The target is the MepB protein from Bacilli, or possibly one domain of it.

Target sequence: MTKHLQNMQSLDLVKELLQVNHSNTSIEIKTEPWNADYEAFRCELNGQTYMSRRAHKTPKKRGYFFAMWCKDDDNNNRPYQDAEFPMFLVVNVIDGQRFGQFVFPREVLVKQHIISTTSHKGKMALRVYPTWEEDLNPSAAKTQHWQDKYFTNLTIE

Starting binder: DDEVLAVLMALGMLIHDPRVPDSVRTLLRRAIRRLQRMYRAGASDEEIRDFVRAVKQEIKRRIDDEQ

Modelled complex:
Amino acid sequence: MTKHLQNMQSLDLVKELLQVNHSNTSIEIKTEPWNADYEAFRCELNGQTYMSRRAHKTPKKRGYFFAMWCKDDDNNNRPYQDAEFPMFLVVNVIDGQRFGQFVFPREVLVKQHIISTTSHKGKMALRVYPTWEEDLNPSAAKTQHWQDKYFTNLTIE
Amino acid sequence: DDEVLAVLMALGMLIHDPRVPDSVRTLLRRAIRRLQRMYRAGASDEEIRDFVRAVKQEIKRRIDDEQ
Repeated sequence: MTKHLQNMQSLDLVKELLQVNHSNTSIEIKTEPWNADYEAFRCELNGQTYMSRRAHKTPKKRGYFFAMWCKDDDNNNRPYQDAEFPMFLVVNVIDGQRFGQFVFPREVLVKQHIISTTSHKGKMALRVYPTWEEDLNPSAAKTQHWQDKYFTNLTIE
Repeated sequence: DDEVLAVLMALGMLIHDPRVPDSVRTLLRRAIRRLQRMYRAGASDEEIRDFVRAVKQEIKRRIDDEQ
């Protein structure tokens, strides 16, 4: 199992790469108390703030799934709200030899009703469709279409 | 390899940073392709680290040139 960015040598390489924009930029990673099955954490890199997830393949469905919820004051699960959300959501997909990454700006998450605003309630989970997912039903294909704008295929072939 | 994966993740995040100039974004896409080729050819961790440092230097140079 590949370790993620928060406690590996690879974190040092990422810090070196990202520091080219800012002298002495520190990388700060905070694990999320919830959604641990999806490698949930937050980080701040070069003044940009990120929420991160690793999505997982689920049986008998196209696409990859992850949870994205937190707790309200009564300890009930709720979607994240716009005002509390980082500037970006990063979703990594690692599936055998296939590797892909989505980077969604917060405003896209608002537009797609993924995070809550005063006018609409967000979602507790999300499914992402890398470009290699084929034969999608119409709803999934529509989702893949808008998601593709934020997708980078990092597969090593 | 964990190091290649971590570098690819970082490059992907940088591509979507709106503060990154287009010239740097182009460099980042080329760096991703080069890294993929190096990995397929069996590049060592040291070779990967040297490549990352070279990319960092070129990014800095392009950012400095744009200021």

Every structure and outcome here reflects a computed prediction of the interface, and none was measured in a laboratory.

The first step combined L5->K/H16->M in the binder's first helix, where L5 had rested against target F99 and H16 against target V103 and Y150. Predicted binding was improved, and this design became the template. K5 kept F99 and also reached target I156, while M16 kept both of the histidine's partners. Binder V7 lost touch with target L13, and hydrogen bonds from binder Q36 and R40 to the backbone of target L154 and E157 lapsed. Long, flexible side chains may have settled well on these hydrophobic patches, but neither swap could be credited alone.

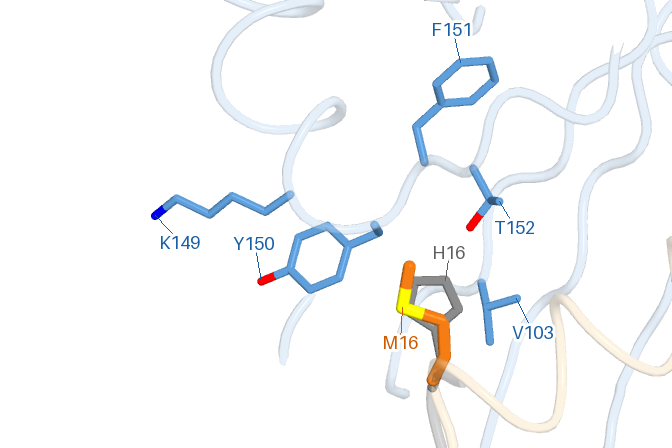
H16->M beside target V103, K149 and Y150, with the old side chain gray, the new one orange and target residues blue. Only one of the repeated predictions is pictured each time, with dashes for its possible hydrogen bonds; some don't hold up in repeat predictions, and the text doesn't count them.

Next came L14->V, at a first-helix leucine that lay against target L17 and L18. The swap was computed to be highly unfavorable, and the binder could no longer be placed reliably. Valine is shorter and a poorer helix former, so it probably failed to reach the target leucines and may have unsettled the helix too.

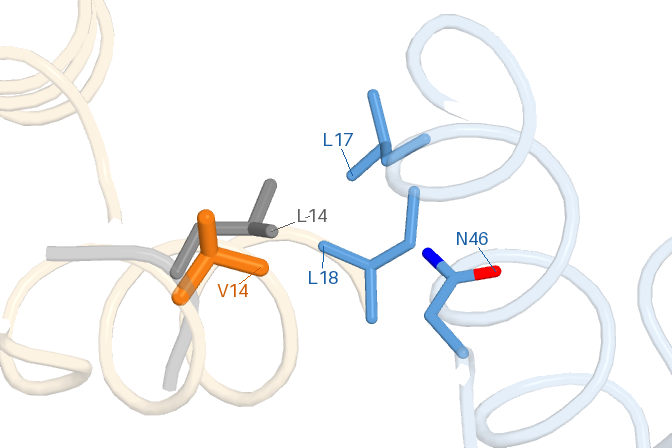
L14->V with target L17, L18 and N46.

R19->N changed the loop after that helix. The arginine had hydrogen-bonded to target H22 and the backbone of N46 while leaning on Q48. Predicted affinity was lower. N19 merely grazed Q48, which suggested that asparagine, though able to donate hydrogen bonds, was too short for these partners.

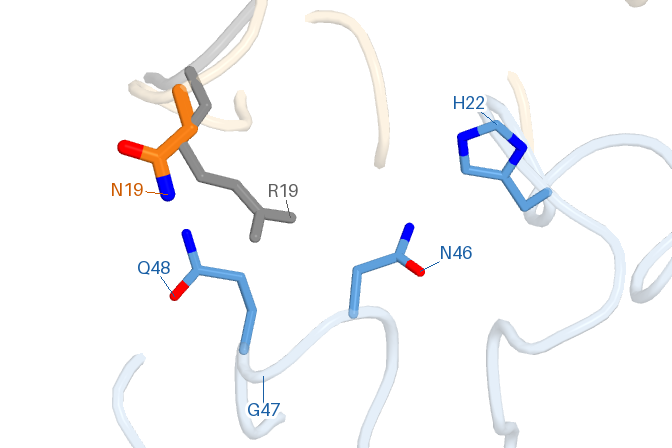
R19->N with target H22, N46 and Q48.

In the binder's second helix, R40->F replaced an arginine that sat against E157, the last residue of the target chain. The variant was expected to be a weaker binder. F40 still touched E157, and binder L8 gained contact with target I156. A neutral ring was presumably a poorer neighbor for an acidic residue than a positive side chain had been.

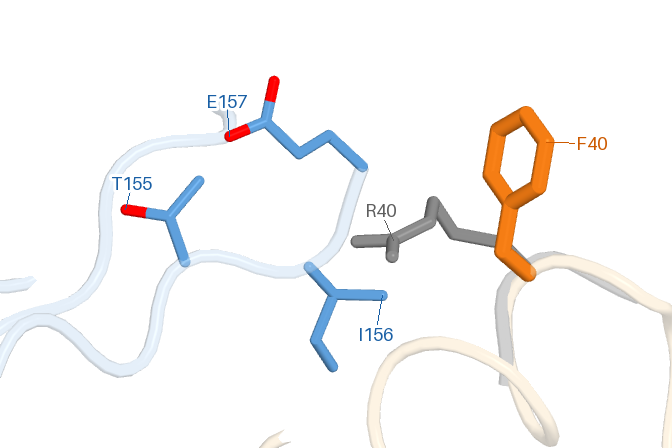
R40->F with target T155, I156 and E157.

V52->I added a carbon to a third-helix valine in contact with target L17. Predicted binding was reduced. The larger residue actually made less contact, only brushing L17, although binder D17 gained a hydrogen bond to target Q48. The extra bulk may have disturbed a close fit between the helices.

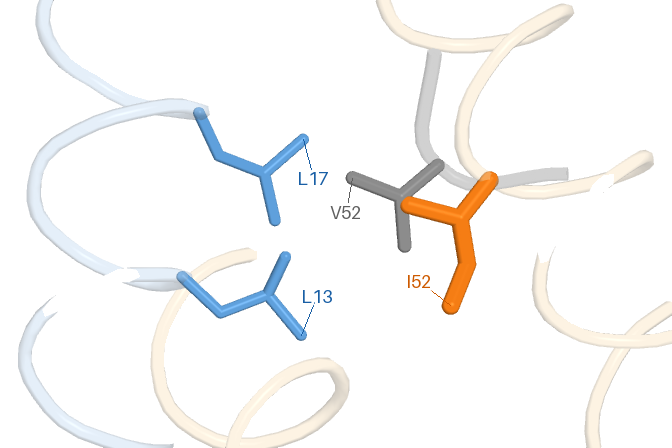
V52->I with target L13 and L17.

K5->W revisited the lysine that lay across target F99 and I156. Predicted affinity was much lower. The tryptophan kept F99 but exchanged I156 for target H4, while binder L8 picked up I156 and binder V7 regained target L13. The contacts did not account for so large a loss, though a broad, rigid ring may have fitted less easily than the slimmer leucine or lysine.

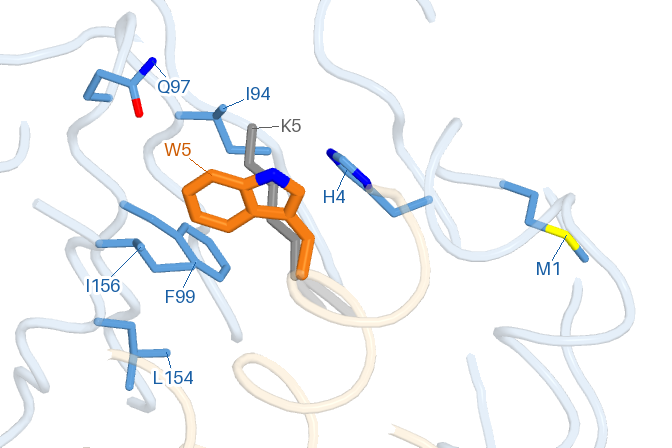
K5->W with target H4, F99 and I156.

M9->D altered a first-helix methionine that touched target N92 and F99 and had a backbone hydrogen bond with Q101. This was computed to be strongly unfavorable, and no dependable binding geometry emerged. Aspartate probably removed useful nonpolar surface and put a charge where it would be costly to shield from water.

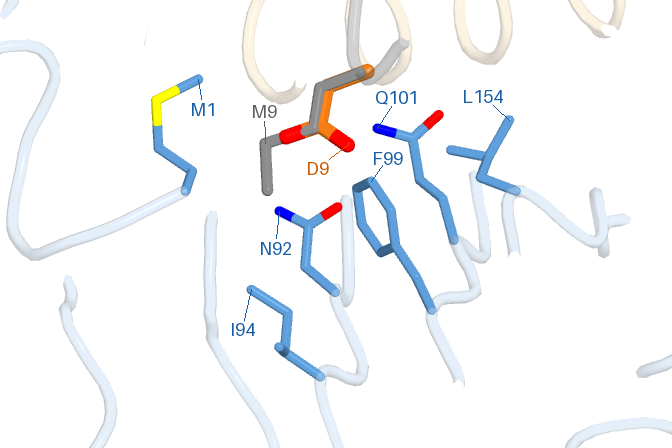
M9->D near target N92, F99 and Q101, with the variant laid onto the earlier design's pose.

In the third helix, K56->L replaced a lysine that ran along target E16 and V20. A weaker binder was expected. L56 contacted target L17 instead of either former partner. The likely cost was the loss of a side chain that could lay its carbon stem on valine while holding a positive charge near glutamate.

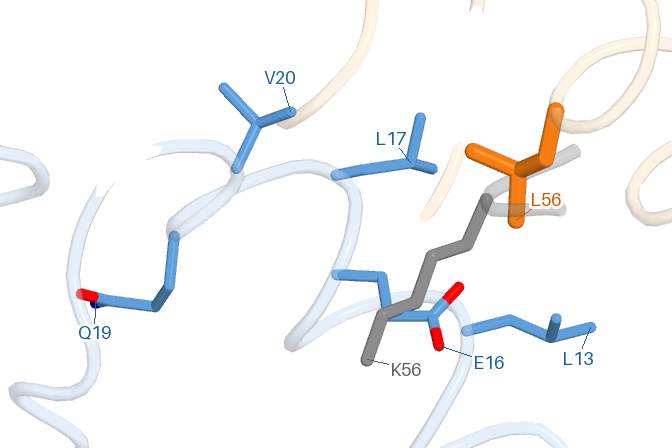
K56->L with target E16, L17 and V20.

The following step, M16->K, changed the methionine resting on target V103 and Y150. Predicted binding was essentially unchanged, and the template kept methionine. K16 held V103 but not Y150. Elsewhere, binder K5 and L8 gained target I94 and I156 respectively, and binder Q36 recovered its bond to the target L154 backbone. Lysine's stem seemed an adequate substitute, with those gains perhaps offsetting the missing tyrosine contact.

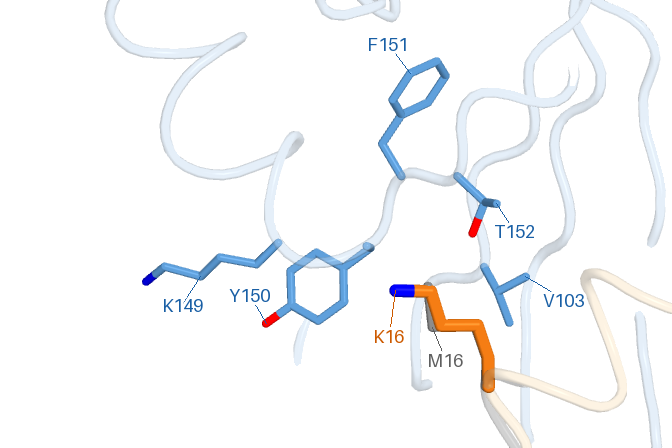
M16->K with target V103, K149 and Y150.

P18->I swapped a loop proline that had only skimmed target Q48 and F88. Predicted binding was sharply reduced. I18 made no consistent contact with the target, though binder L8 gained target I156. So faint a contact hardly explained the drop, and proline more likely mattered by restraining the backbone between binder D17 and R19.

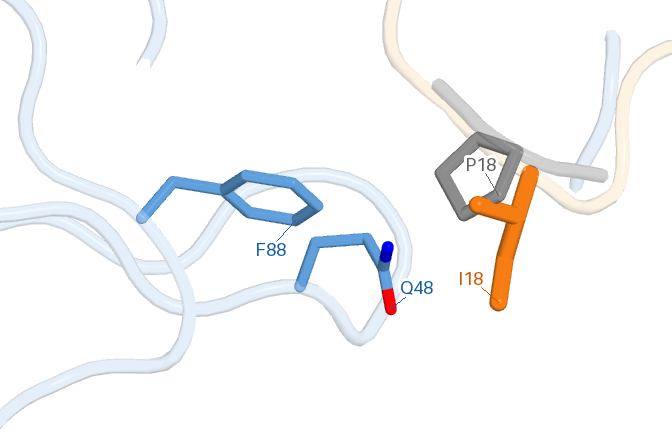
P18->I with target Q48 and F88.

M13->Y/R40->H changed two helices at once. Binder M13 had nestled among target L45, Y50 and V90, with a backbone hydrogen bond to Q101, and R40 had touched target E157. The pair was computed to be very unfavorable, leaving the binder's position uncertain. Tyrosine may have overfilled the methionine's pocket, and histidine would have given up most of the positive charge near E157, but their shares could not be separated.

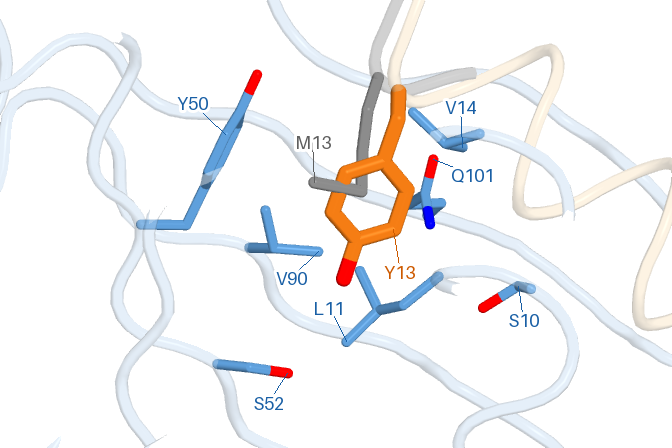
M13->Y with target V14, Y50, V90 and Q101.

D17->N neutralized a loop aspartate that was in marginal contact with target Q48. Predicted affinity was lower. N17 formed a hydrogen bond to Q48 and binder L8 gained target I156, but binder R19 lost both its bond to the target N46 backbone and its contact with Q48. The aspartate's charge may have helped position that arginine, so a local gain came at a neighbor's expense.

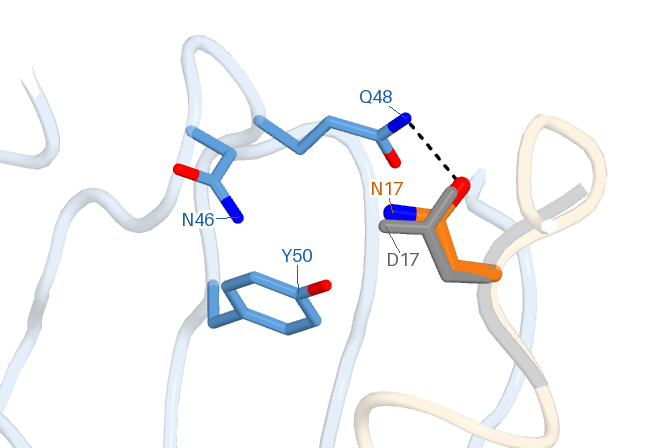
D17->N with target N46, Q48 and Y50.

R19->F returned to the loop arginine and its contacts with target H22, N46 and Q48. This design was expected to be a far weaker binder. The ring still lay against Q48, and binder L8 gained target I156, but the hydrogen bonds were gone. Together with the asparagine result, this implied that the site needed both reach and a hydrogen-bond donor.

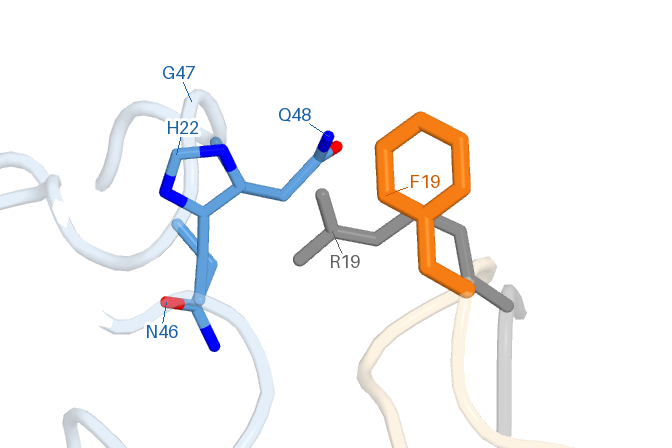
R19->F with target H22, N46 and Q48.

D2->R reversed a charge at the start of the first helix, where the aspartate just reached target S10. Predicted binding was reduced. R2 only glanced off target L13, while binder A6, L8 and D17 gained contacts with target L13, I156 and Q48 respectively. These changes did not explain the result. One possibility was that arginine clashed with the helix dipole, which favors negative charge at this end.

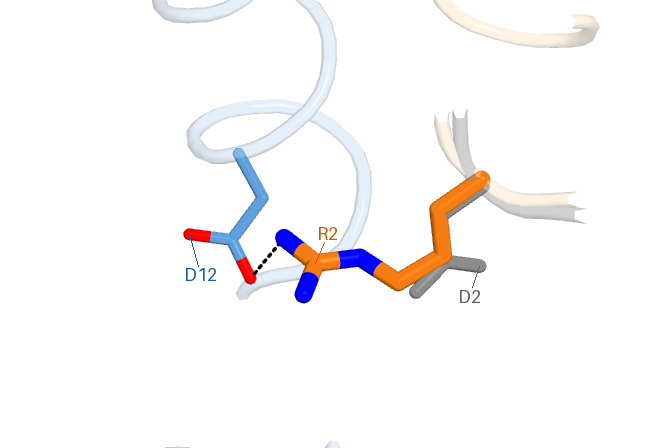
D2->R near target D12, with the old binder laid onto the new pose.

G12->Y put a large ring in the first helix, where glycine had lightly contacted target Q101 and V103. Predicted affinity fell steeply, and the complex had no trustworthy arrangement. The helix probably passed so close to the target's strands here that there was no room for tyrosine.

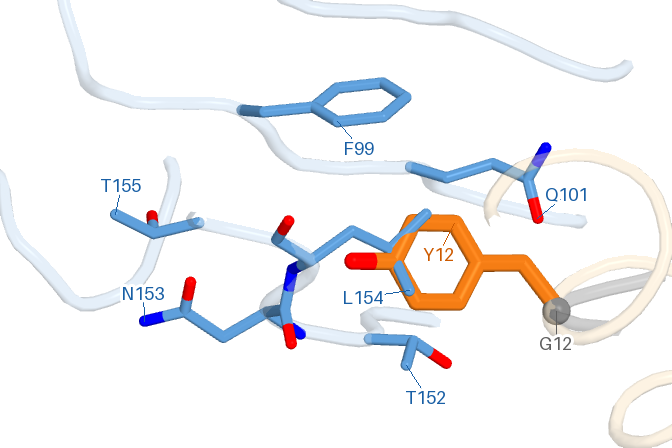
G12->Y near target F99, Q101 and T152, with the variant laid onto the earlier design's pose.

I59->W enlarged a third-helix residue that had rested on target V20. The swap was computed to be highly favorable and was carried into the template. W59 spanned both L17 and V20 of the target. Binder V7 and L14 also gained contacts with target L13 and N46, and binder D17 hydrogen-bonded to target Q48. The indole apparently had room to cover more of the target's hydrophobic helix face, and may have seated the whole binder better.

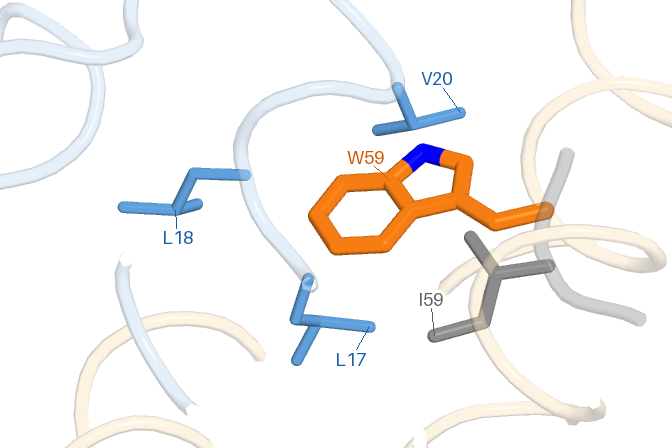
I59->W with target L17, L18 and V20.

One turn farther along, I63->L changed a residue that scarcely reached target V20. Predicted affinity was higher, and the leucine joined the template. L63 made only light contact with target V20 and N21. At the other end of the binder, D2 now lay against target H4 and hydrogen-bonded to it, and K5 reached target M1. The local contacts explained little, but leucine's greater preference for helices may have steadied the binder.

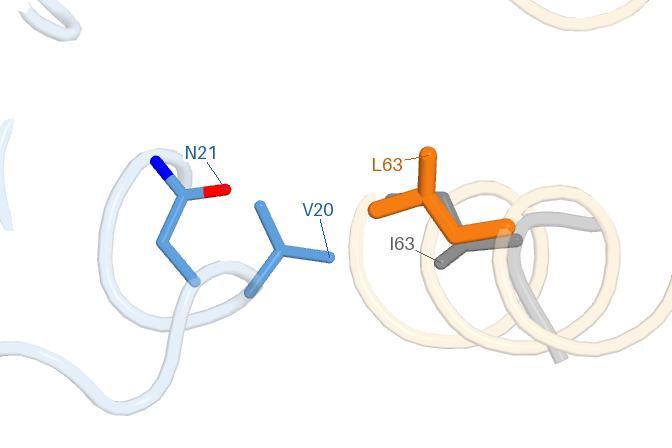
I63->L with target V20 and N21.

D2->R/D17->N was then made on this template, in which binder D2 touched and hydrogen-bonded to target H4, and binder D17 did the same with target Q48. Predicted binding was greatly reduced. R2 merely brushed target S10, and N17 stayed against Q48 without the hydrogen bond. Binder K5 and M9 lost target M1, and binder L14 lost target N46. The interface seemed to have loosened at both ends of the first helix.

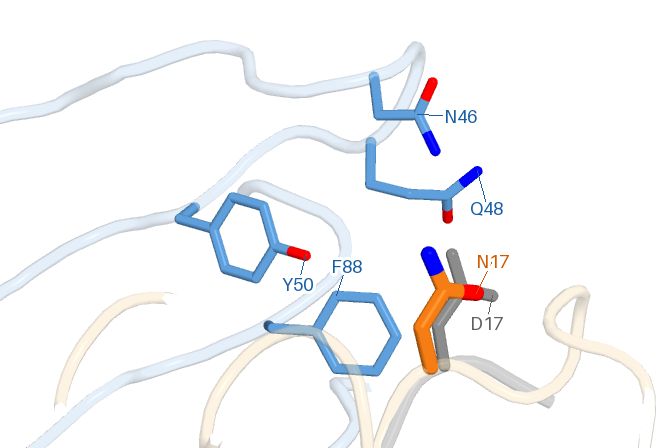
D17->N with target N46, Q48, Y50 and F88.

D2->R was also made alone on the same template, again replacing the aspartate bonded to target H4. The variant was expected to be a weaker binder, though by less than the pair, implying that D17->N had added to that loss. R2 found no stable partner, binder K5 lost target M1, and binder M9 lost target M1 and L5. Losing the histidine bond probably contributed, but arginine had also been computed to be unfavorable before that bond appeared, consistent with a preference for negative charge at the helix start.

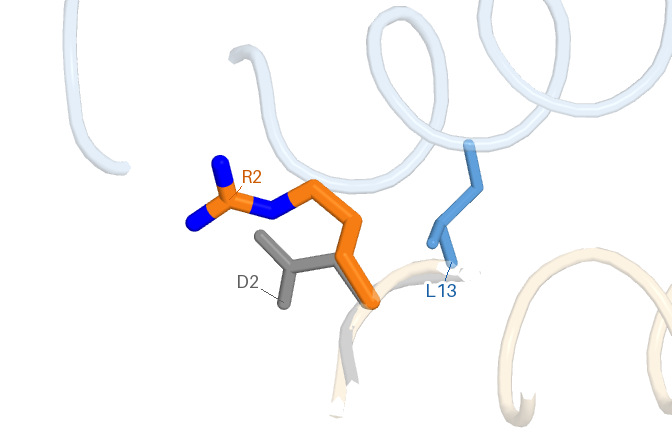
D2->R near target L13, with the old binder laid onto the new pose.

The best design overall carried L5->K/H16->M/I59->W/I63->L. It was expected to be a much stronger binder than the starting design, and its interface was modelled with confidence.

Final binder: DDEVKAVLMALGMLIMDPRVPDSVRTLLRRAIRRLQRMYRAGASDEEIRDFVRAVKQEWKRRLDDEQ

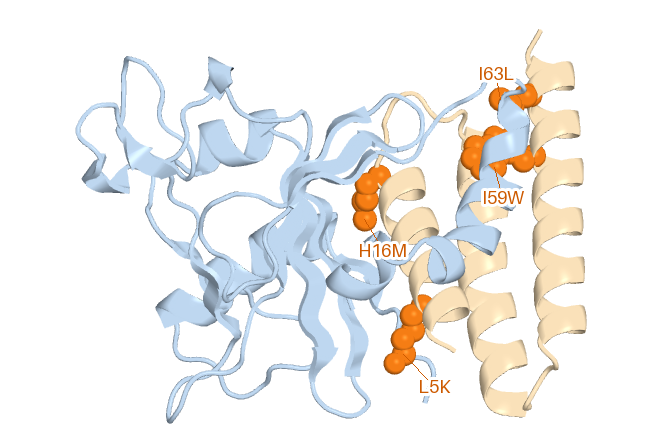
The whole final complex, with the target pale blue, the binder pale orange and the side chains that differ from the start as orange spheres.

The predictions favored a binder whose first helix fitted closely between the target's helix and strands. That meant methionine at binder position 9 near target N92, glycine at 12, and leucine at 14 against target L18. Methionine at 13 filled the pocket of target L45, Y50 and V90, although it was only changed as part of a pair. Slim, flexible side chains suited positions 5 and 16, with lysine at the former and methionine or lysine at the latter. Around target N46 and Q48, the predictions preferred the binder's D17, P18 and R19 loop intact, and they favored aspartate at binder position 2 and arginine at 40.

Along the target's helix from L13 to V20, the favored binder residues were a compact valine at 52, lysine at 56 to form a salt bridge with target E16, tryptophan at 59 over target L17 and V20, and leucine at 63. Position 59 was the one place tried where a new aromatic ring improved predicted binding. The predictions argued against rings at binder positions 5, 12, 19 and 40, a negative charge at 9, a shorter side chain at 14 or 19, and giving up the native charge at 2, 17 or 56.